Target, a VOC family protein from Streptomyces: MTLLKTYARLWTDDLDRTLPLLEELTGEQPHLRLAFEEIALAAIGDFLVIAGPAEERARYGHASATVVVDDLAALQATLRSAGATITTPETGGPTGRYLYARHVGGAEIEYVEWTPDLVRRIIRP

Starting binder, a nanobody (VHH): QVQLVESGGGMVQPGGSLRLSCAASGFTFGDELMSWVRRAPGKGPEWVSTIGDGSDYTSYAESVEGRFTISRDNAKNTLYLQMNSLKPEDTALYYCAKLEVVFSRPFPDYWGQGTQVTVSS

The predicted pose of the binder on its target:
Amino acid sequence: MTLLKTYARLWTDDLDRTLPLLEELTGEQPHLRLAFEEIALAAIGDFLVIAGPAEERARYGHASATVVVDDLAALQATLRSAGATITTPETGGPTGRYLYARHVGGAEIEYVEWTPDLVRRIIRP
Amino acid sequence: QVQLVESGGGMVQPGGSLRLSCAASGFTFGDELMSWVRRAPGKGPEWVSTIGDGSDYTSYAESVEGRFTISRDNAKNTLYLQMNSLKPEDTALYYCAKLEVVFSRPFPDYWGQGTQVTVSS
């Protein structure tokens, strides 16, 4: 089980206002974009930008990071052995399967196992 | 240019079935992860289902799991959604989408006009 990529989460009401600075700072364009309900997501560099109305994006404000792993089941077993709490069980999503866990000490993180296609394109091109 | 053209929607009674199609052009369809997304009246887009480039990976929103089946025919550049046991809450405008892995673009540019599904008695 390997951590493949870690994203710091950023929240905004408007992707178009937020992305230009991140493009300048990282020297990159977004490598993944997705819309889900009233939320738009953009991954750029090591940032995951979560955009939408304040009420909608607040649903994602509890977790500080999104971490891509190669084996979500093995990760979950490790987290439970370490005393972490699974706050959202393994669930299917548009990019793969994910869960949320609260670590000992209180930090909450989303863990995602991306589809093999996305791993090939973004992690191991 | 990327084009995605949805079809197969219509009006159907609760418990009925429909099969949606999405004709793709302007990109290498067989290399792309594809999704269905729907927009119900007065609501934002809702992810429905995703299929991997080789059809070996599928996933579904909990609200449709067991009732909907996503599939693709890479030789025909076509994505499908078989919808069974339809409920009034499935009423929505359905779009196919490819997951954009490169470049920022205005998000709406990756959706076609959609196909309307209406489930009512």

The site spans target residues Pro30 to Glu37, a glycine-rich stretch from Gly92 to Arg97, and Glu113 to Pro125, where a helix presents Asp117, Arg120 and Arg121. Numbering is sequential along each chain and follows no antibody scheme. All structures and binding outcomes come from prediction rather than measurement. Each step makes substitutions in the template, the best binder so far.

## Step 1: Leu33 and Gly52

With Leu33 to Thr in CDR1 and Gly52 to Ser in CDR2, predicted binding surpasses that of the starting design, and both enter the template. The starting binder cannot be placed reliably on the target. In the variant, Thr33 hydrogen-bonds to target Asp117 and Ser52 grazes target Thr115. Small hydroxyl side chains plausibly suit this polar patch, although their contributions are not separated.

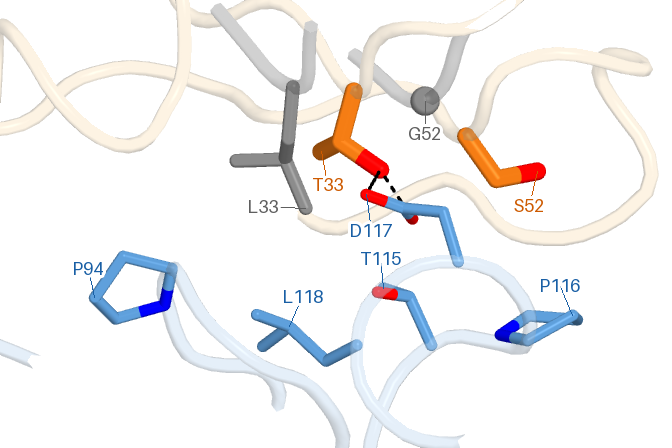
Leu33 to Thr and Gly52 to Ser near target Thr115 and Asp117, with old side chains gray, new ones orange and target residues blue. These views use one predicted model apiece and draw its polar contacts as dashes; the description keeps to bonds found in a majority of the models.

## Step 2: Tyr57 and Val102

For Tyr57 to Ser in CDR2 with Val102 to Tyr in CDR3, modelled binding is essentially unaltered, and the template stays. Tyr57 hydrogen-bonds to the target backbone at Gly93 and Gly96 and rests against Gly96, Arg97 and Thr115, whereas serine only brushes target Thr115 and Pro116. Tyr102 lightly touches target Pro30 to Leu32, where valine has no steady contact, and binder Asp53 meets target Asp117. Losses and gains may cancel.

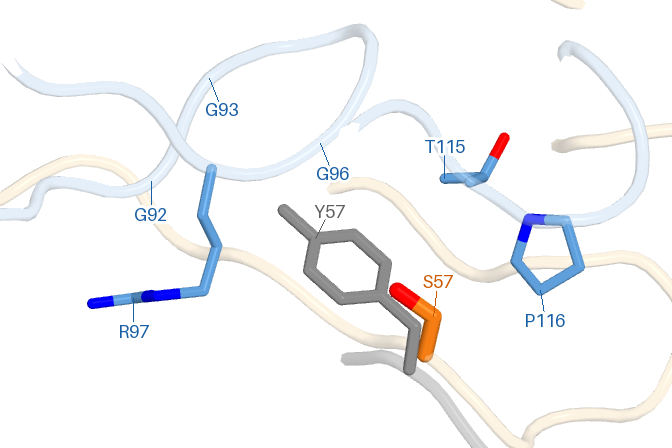
Tyr57 to Ser near target Gly93, Gly96 and Thr115.

## Step 3: Thr50 and Phe103

Following Thr50 to Phe in CDR2 and Phe103 to Ala in CDR3, predicted affinity falls sharply, and neither is kept. In the template, Thr50 hydrogen-bonds to the backbone of target Pro94, and Phe103 lies against target Arg33 and Leu34. The variant has no dependable pose, so blaming the lost hydroxyl or added bulk at position 50 remains an inference.

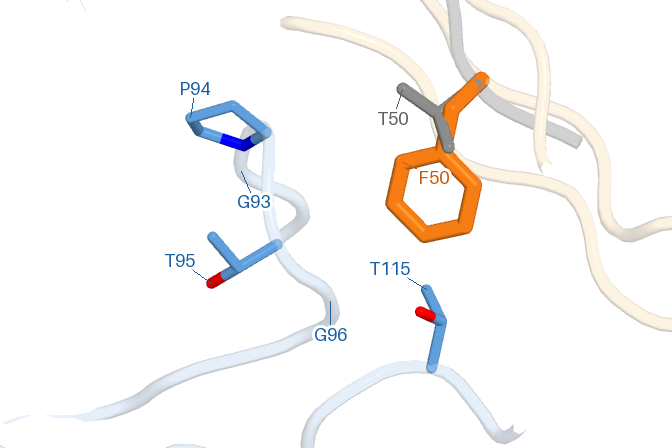
Thr50 to Phe near target Pro94 and Thr95.

## Step 4: Thr33 and Ser52

The binder with Thr33 to Leu and Ser52 to Leu is predicted to underperform the template by a wide margin and is dropped. No reliable complex emerges. Leucine's side chain cannot reproduce the bond from Thr33 to target Asp117, and two larger, nonpolar groups probably fit this patch poorly.

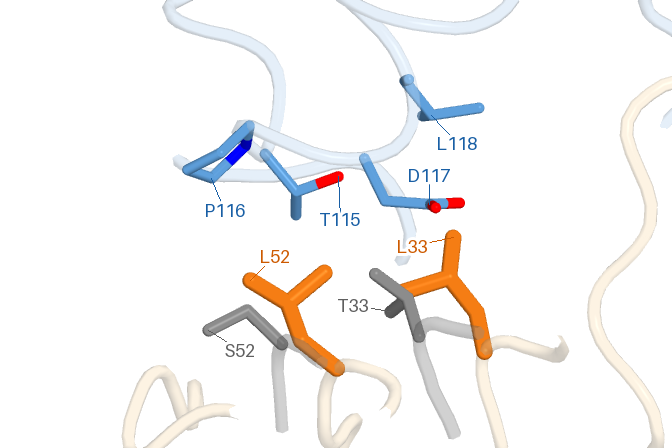
Thr33 to Leu and Ser52 to Leu near target Thr115 and Asp117.

## Step 5: Tyr57 and Phe103

Tyr57 to Ser with Phe103 to Leu looks like a setback in the prediction, leaving the template unchanged. Both aromatic rings are lost, one from beside target Gly96 and the other from target Arg33 and Leu34. The variant's placement is too uncertain to show which loss matters.

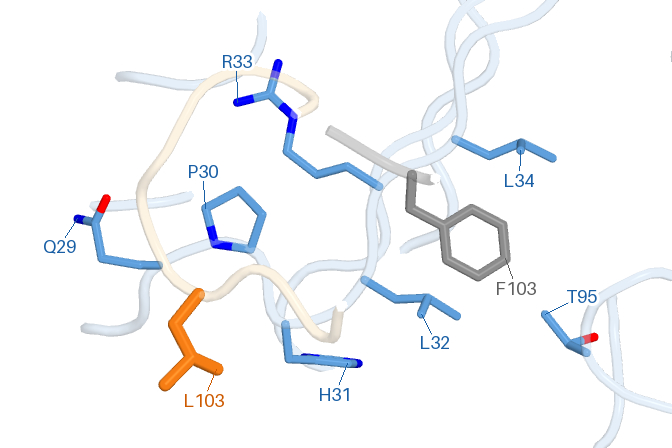
Phe103 to Leu near target Arg33 and Leu34, with the variant laid onto the earlier design's pose.

## Step 6: Asp56 and Tyr57

For the CDR2 pair Asp56 to Lys and Tyr57 to Gly, binding is expected to deteriorate, and neither is retained. No clear pose is found. Asp56 has no steady target contact to lose, so removal of the Tyr57 side chain is the likelier cause, although the charge reversal may contribute.

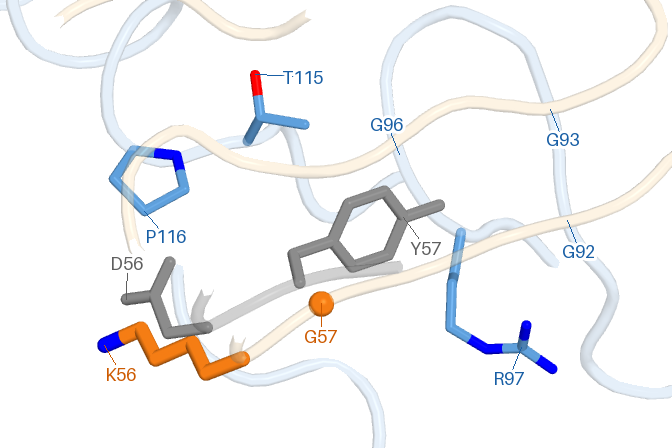
Tyr57 to Gly and Asp56 to Lys, with target Gly93, Gly96 and Arg97.

## Step 7: Thr33 and Phe103

With Thr33 to Asn and Phe103 to Glu, predicted binding resembles that of the template, which stands. Asn33 hydrogen-bonds to target Thr115 as well as Asp117, suggesting that another neutral polar group can serve here. Glu103 trades the ring's packing for a glancing contact with target Pro30. As the pose shifts, binder Asp31 gains a backbone hydrogen bond to target Arg121, while binder Thr50 loses its bond to target Pro94.

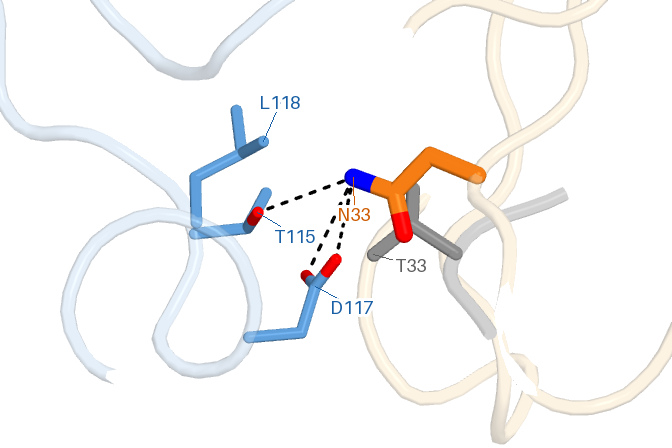
Thr33 to Asn near target Thr115, Asp117 and Leu118.

## Step 8: Val102

Val102 to Arg improves modelled binding and joins the template. Unlike valine, the long arginine reaches target Pro30, His31 and Pro125, though only lightly. Binder Ser52 and Asp53 also settle against target Thr115 and Asp117, respectively, so part of the benefit may be indirect.

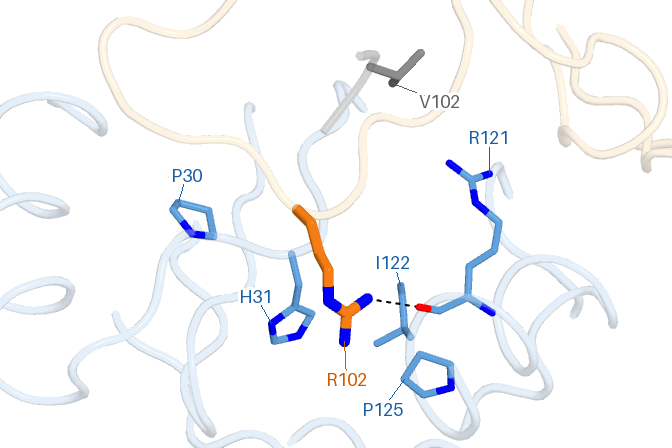
Val102 to Arg near target Pro30, His31 and Pro125, with the old binder laid onto the new pose.

## Step 9: Tyr57 and Glu100

Following Tyr57 to Asn and, in CDR3, Glu100 to Asp, predicted affinity decreases steeply, and the pair is discarded. Asn57 loses the bonds to target Gly93 and Gly96 and merely skims Pro116. Binder position 100 makes only marginal contact before and after, which points to the shortened side chain at 57 as the probable cause.

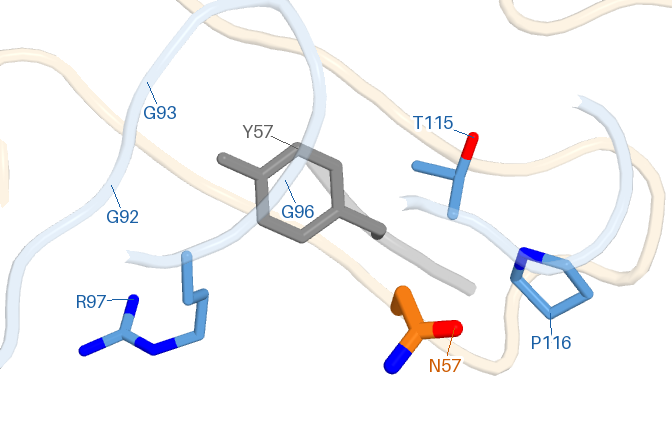
Tyr57 to Asn near target Gly93, Gly96 and Pro116.

## Step 10: Thr33 and Arg105

The binder with Thr33 to Leu and, in CDR3, Arg105 to Ser is predicted to underperform the template and is set aside. Leu33 offers only packing where threonine hydrogen-bonds to target Thr115 and Asp117. Ser105 forfeits arginine's salt bridge to target Glu23 and its contact with Pro20. Either polar loss could explain the decline.

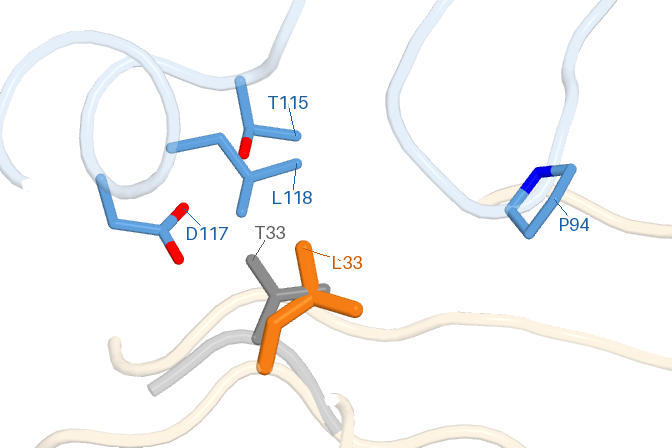
Thr33 to Leu near target Thr115, Asp117 and Leu118.

## Step 11: Tyr57

Tyr57 to Ser alone looks like a loss in predicted binding and is not adopted. Serine again gives up the bonds to target Gly93 and Gly96, and new contacts from binder Pro45 to target Phe36 and Glu37 do not compensate. The ring appears both to pack and to carry the hydroxyl within reach of the target backbone. In step 2, Tyr102 may have masked this cost.

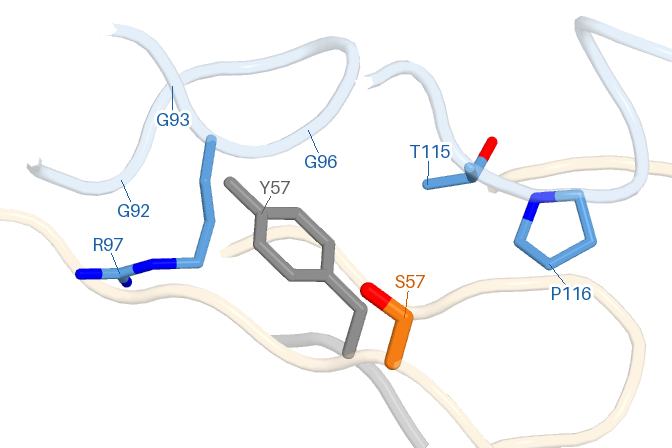
Tyr57 to Ser with target Gly93, Gly96, Thr115 and Pro116.

## Step 12: Asp31

For Asp31 to Glu in CDR1, binding is expected to persist about unchanged, so the template keeps aspartate. Faint contacts with target Asp117, Arg120 and Arg121 give way to a backbone hydrogen bond to Arg121. The charge is conserved, and the extra length seems to add little.

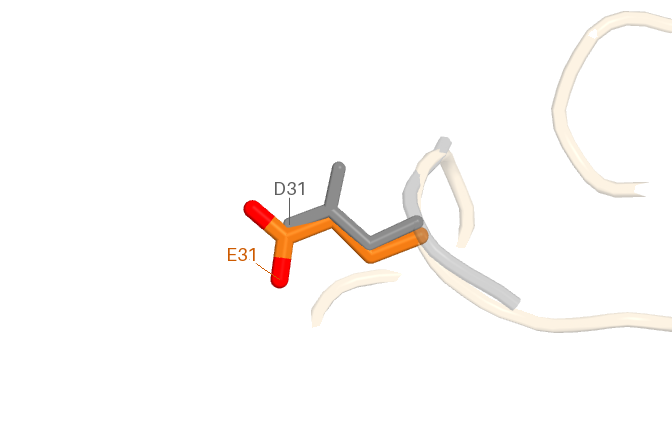
Asp31 to Glu, with no target residue close enough to be drawn.

## Step 13: Phe103

With Phe103 to His, predicted binding exceeds that of the template, and histidine is carried forward. Phenylalanine shares a backbone hydrogen bond with target Pro30 and lies against Pro30, Leu32 and Arg33, whereas histidine just grazes target Gln29. These local contacts do not explain the gain. It may arise elsewhere: binder Leu99 forms a backbone hydrogen bond with target Arg33, and binder Glu32 and Thr33 gain packing against target Arg121 and Leu118, respectively.

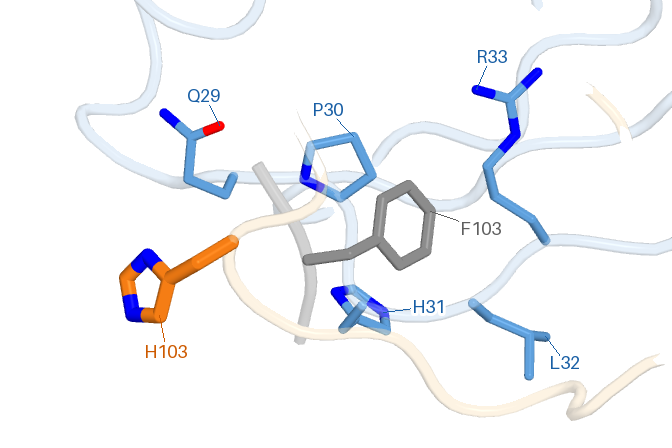
Phe103 to His near target Gln29 to Arg33.

## Step 14: Thr33 and Tyr57

Modelling Thr33 to Asp with Tyr57 to Phe gives severely impaired binding, and the template stays. Asp33 still bonds to target Thr115 but puts a negative charge beside target Asp117, which binder Glu32 now also approaches. Phe57 preserves ring packing but lacks the hydroxyl that bonds to the target backbone. Both repulsion and lost hydrogen bonds plausibly contribute.

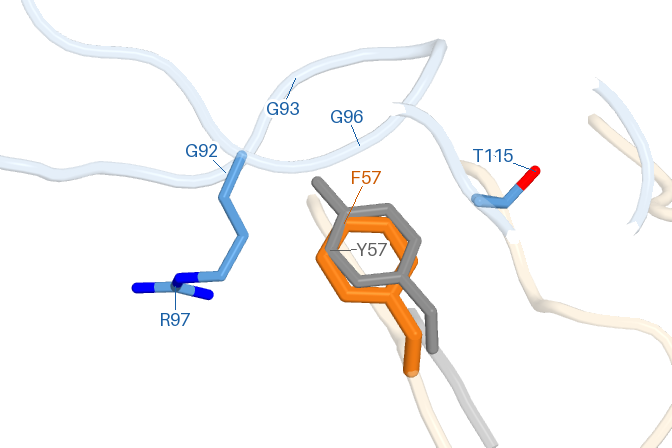
Tyr57 to Phe near target Gly93, Gly96 and Arg97.

## Step 15: Glu32 and Thr33

Following Glu32 to Asp and Thr33 to Leu in CDR1, computed affinity decreases, and neither is kept. The shorter Asp32 loses the salt bridge to target Arg121, while Leu33 loses the hydrogen bonds to target Thr115 and Asp117. The pose also moves, breaking the bond from binder Thr50 to target Pro94, so no single cause can be assigned.

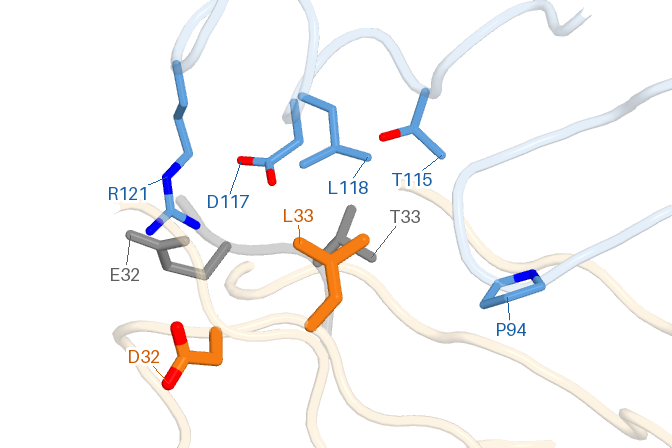
Thr33 to Leu and Glu32 to Asp near target Asp117 and Arg121.

## Step 16: Ser55 and Leu99

The binder with Ser55 to Gly in CDR2 and Leu99 to Phe in CDR3 is predicted to outbind the template and replaces it. Position 55 has no steady target contact in either form. Phe99 keeps leucine's contacts with target Leu34 and Leu118, adds Leu32, Pro94 and Thr95, and makes a backbone hydrogen bond to target Arg121 in place of Arg33. The pose shifts, and binder Tyr57 now bonds to the backbone of target Arg97 and Glu113. The larger ring probably fills this mostly nonpolar surface better, although an effect of Gly55 on loop shape cannot be excluded.

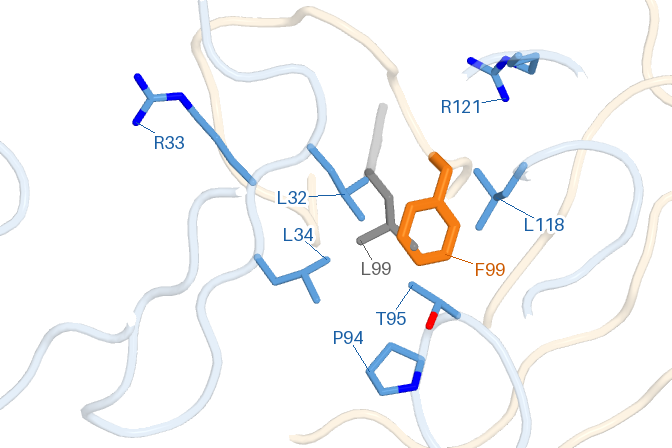
Leu99 to Phe among target Leu32, Leu34, Pro94 and Leu118.

## Step 17: Asp53

Asp53 to Gly in CDR2 looks about neutral in the prediction and is not adopted. Aspartate forms a salt bridge with target Arg120 but sits near the like charge of target Asp117. Glycine removes both interactions and bonds to Asp117 through its backbone, so the effects may balance.

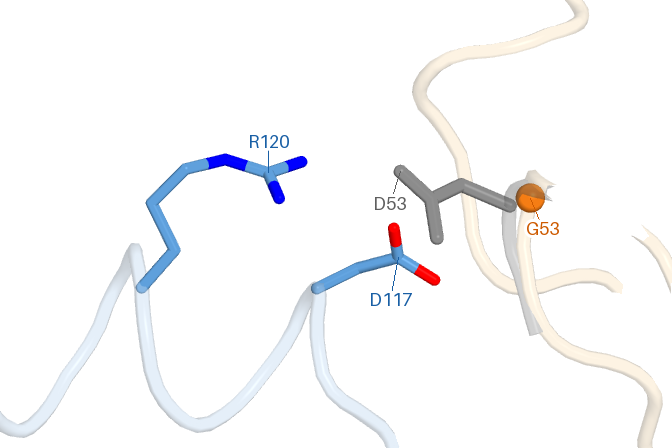
Asp53 to Gly near target Asp117 and Arg120.

## The resulting design

The best design overall comes from step 16: QVQLVESGGGMVQPGGSLRLSCAASGFTFGDETMSWVRRAPGKGPEWVSTISDGGDYTSYAESVEGRFTISRDNAKNTLYLQMNSLKPEDTALYYCAKFEVRHSRPFPDYWGQGTQVTVSS

It carries Leu33 to Thr, Gly52 to Ser, Ser55 to Gly, Leu99 to Phe, Val102 to Arg and Phe103 to His. Its predicted binding is far better than that of the start, and its interface is modelled with confidence.

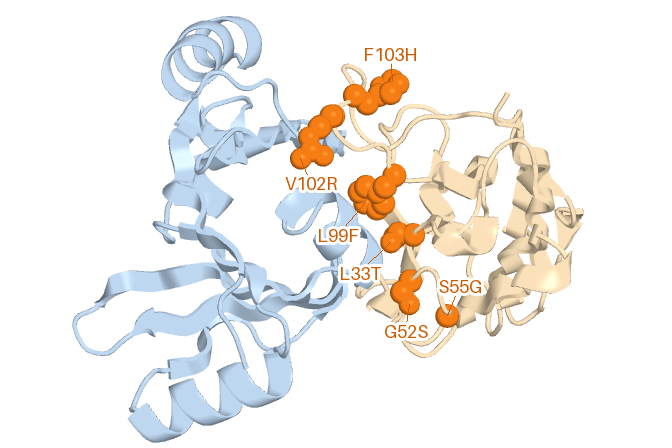
The final complex, with the target pale blue, the binder pale orange and side chains that differ from the start as orange spheres.

The predictions favor polar anchors around a nonpolar center. Binder position 33 suits a small, neutral hydrogen-bonding side chain facing target Thr115 and Asp117, with Ser52 alongside. Position 57 favors tyrosine, which supplies both ring and hydroxyl, while Thr50 bonds to the backbone of target Pro94 and binder Glu32 pairs with target Arg121. Binder Phe99 covers the target's leucines, and binder Trp47, Phe107 and Pro108, never varied, surround target Phe36. Arginine is favored at binder position 102, where it finally engages target His31 and Arg121, and histidine at 103.

The predictions argue most directly against shortening Tyr57. From paired substitutions, they also caution against removing its hydroxyl, placing leucine or a negative charge at 33, adding nonpolar bulk at 50 or 52, and shortening Glu32 or Arg105.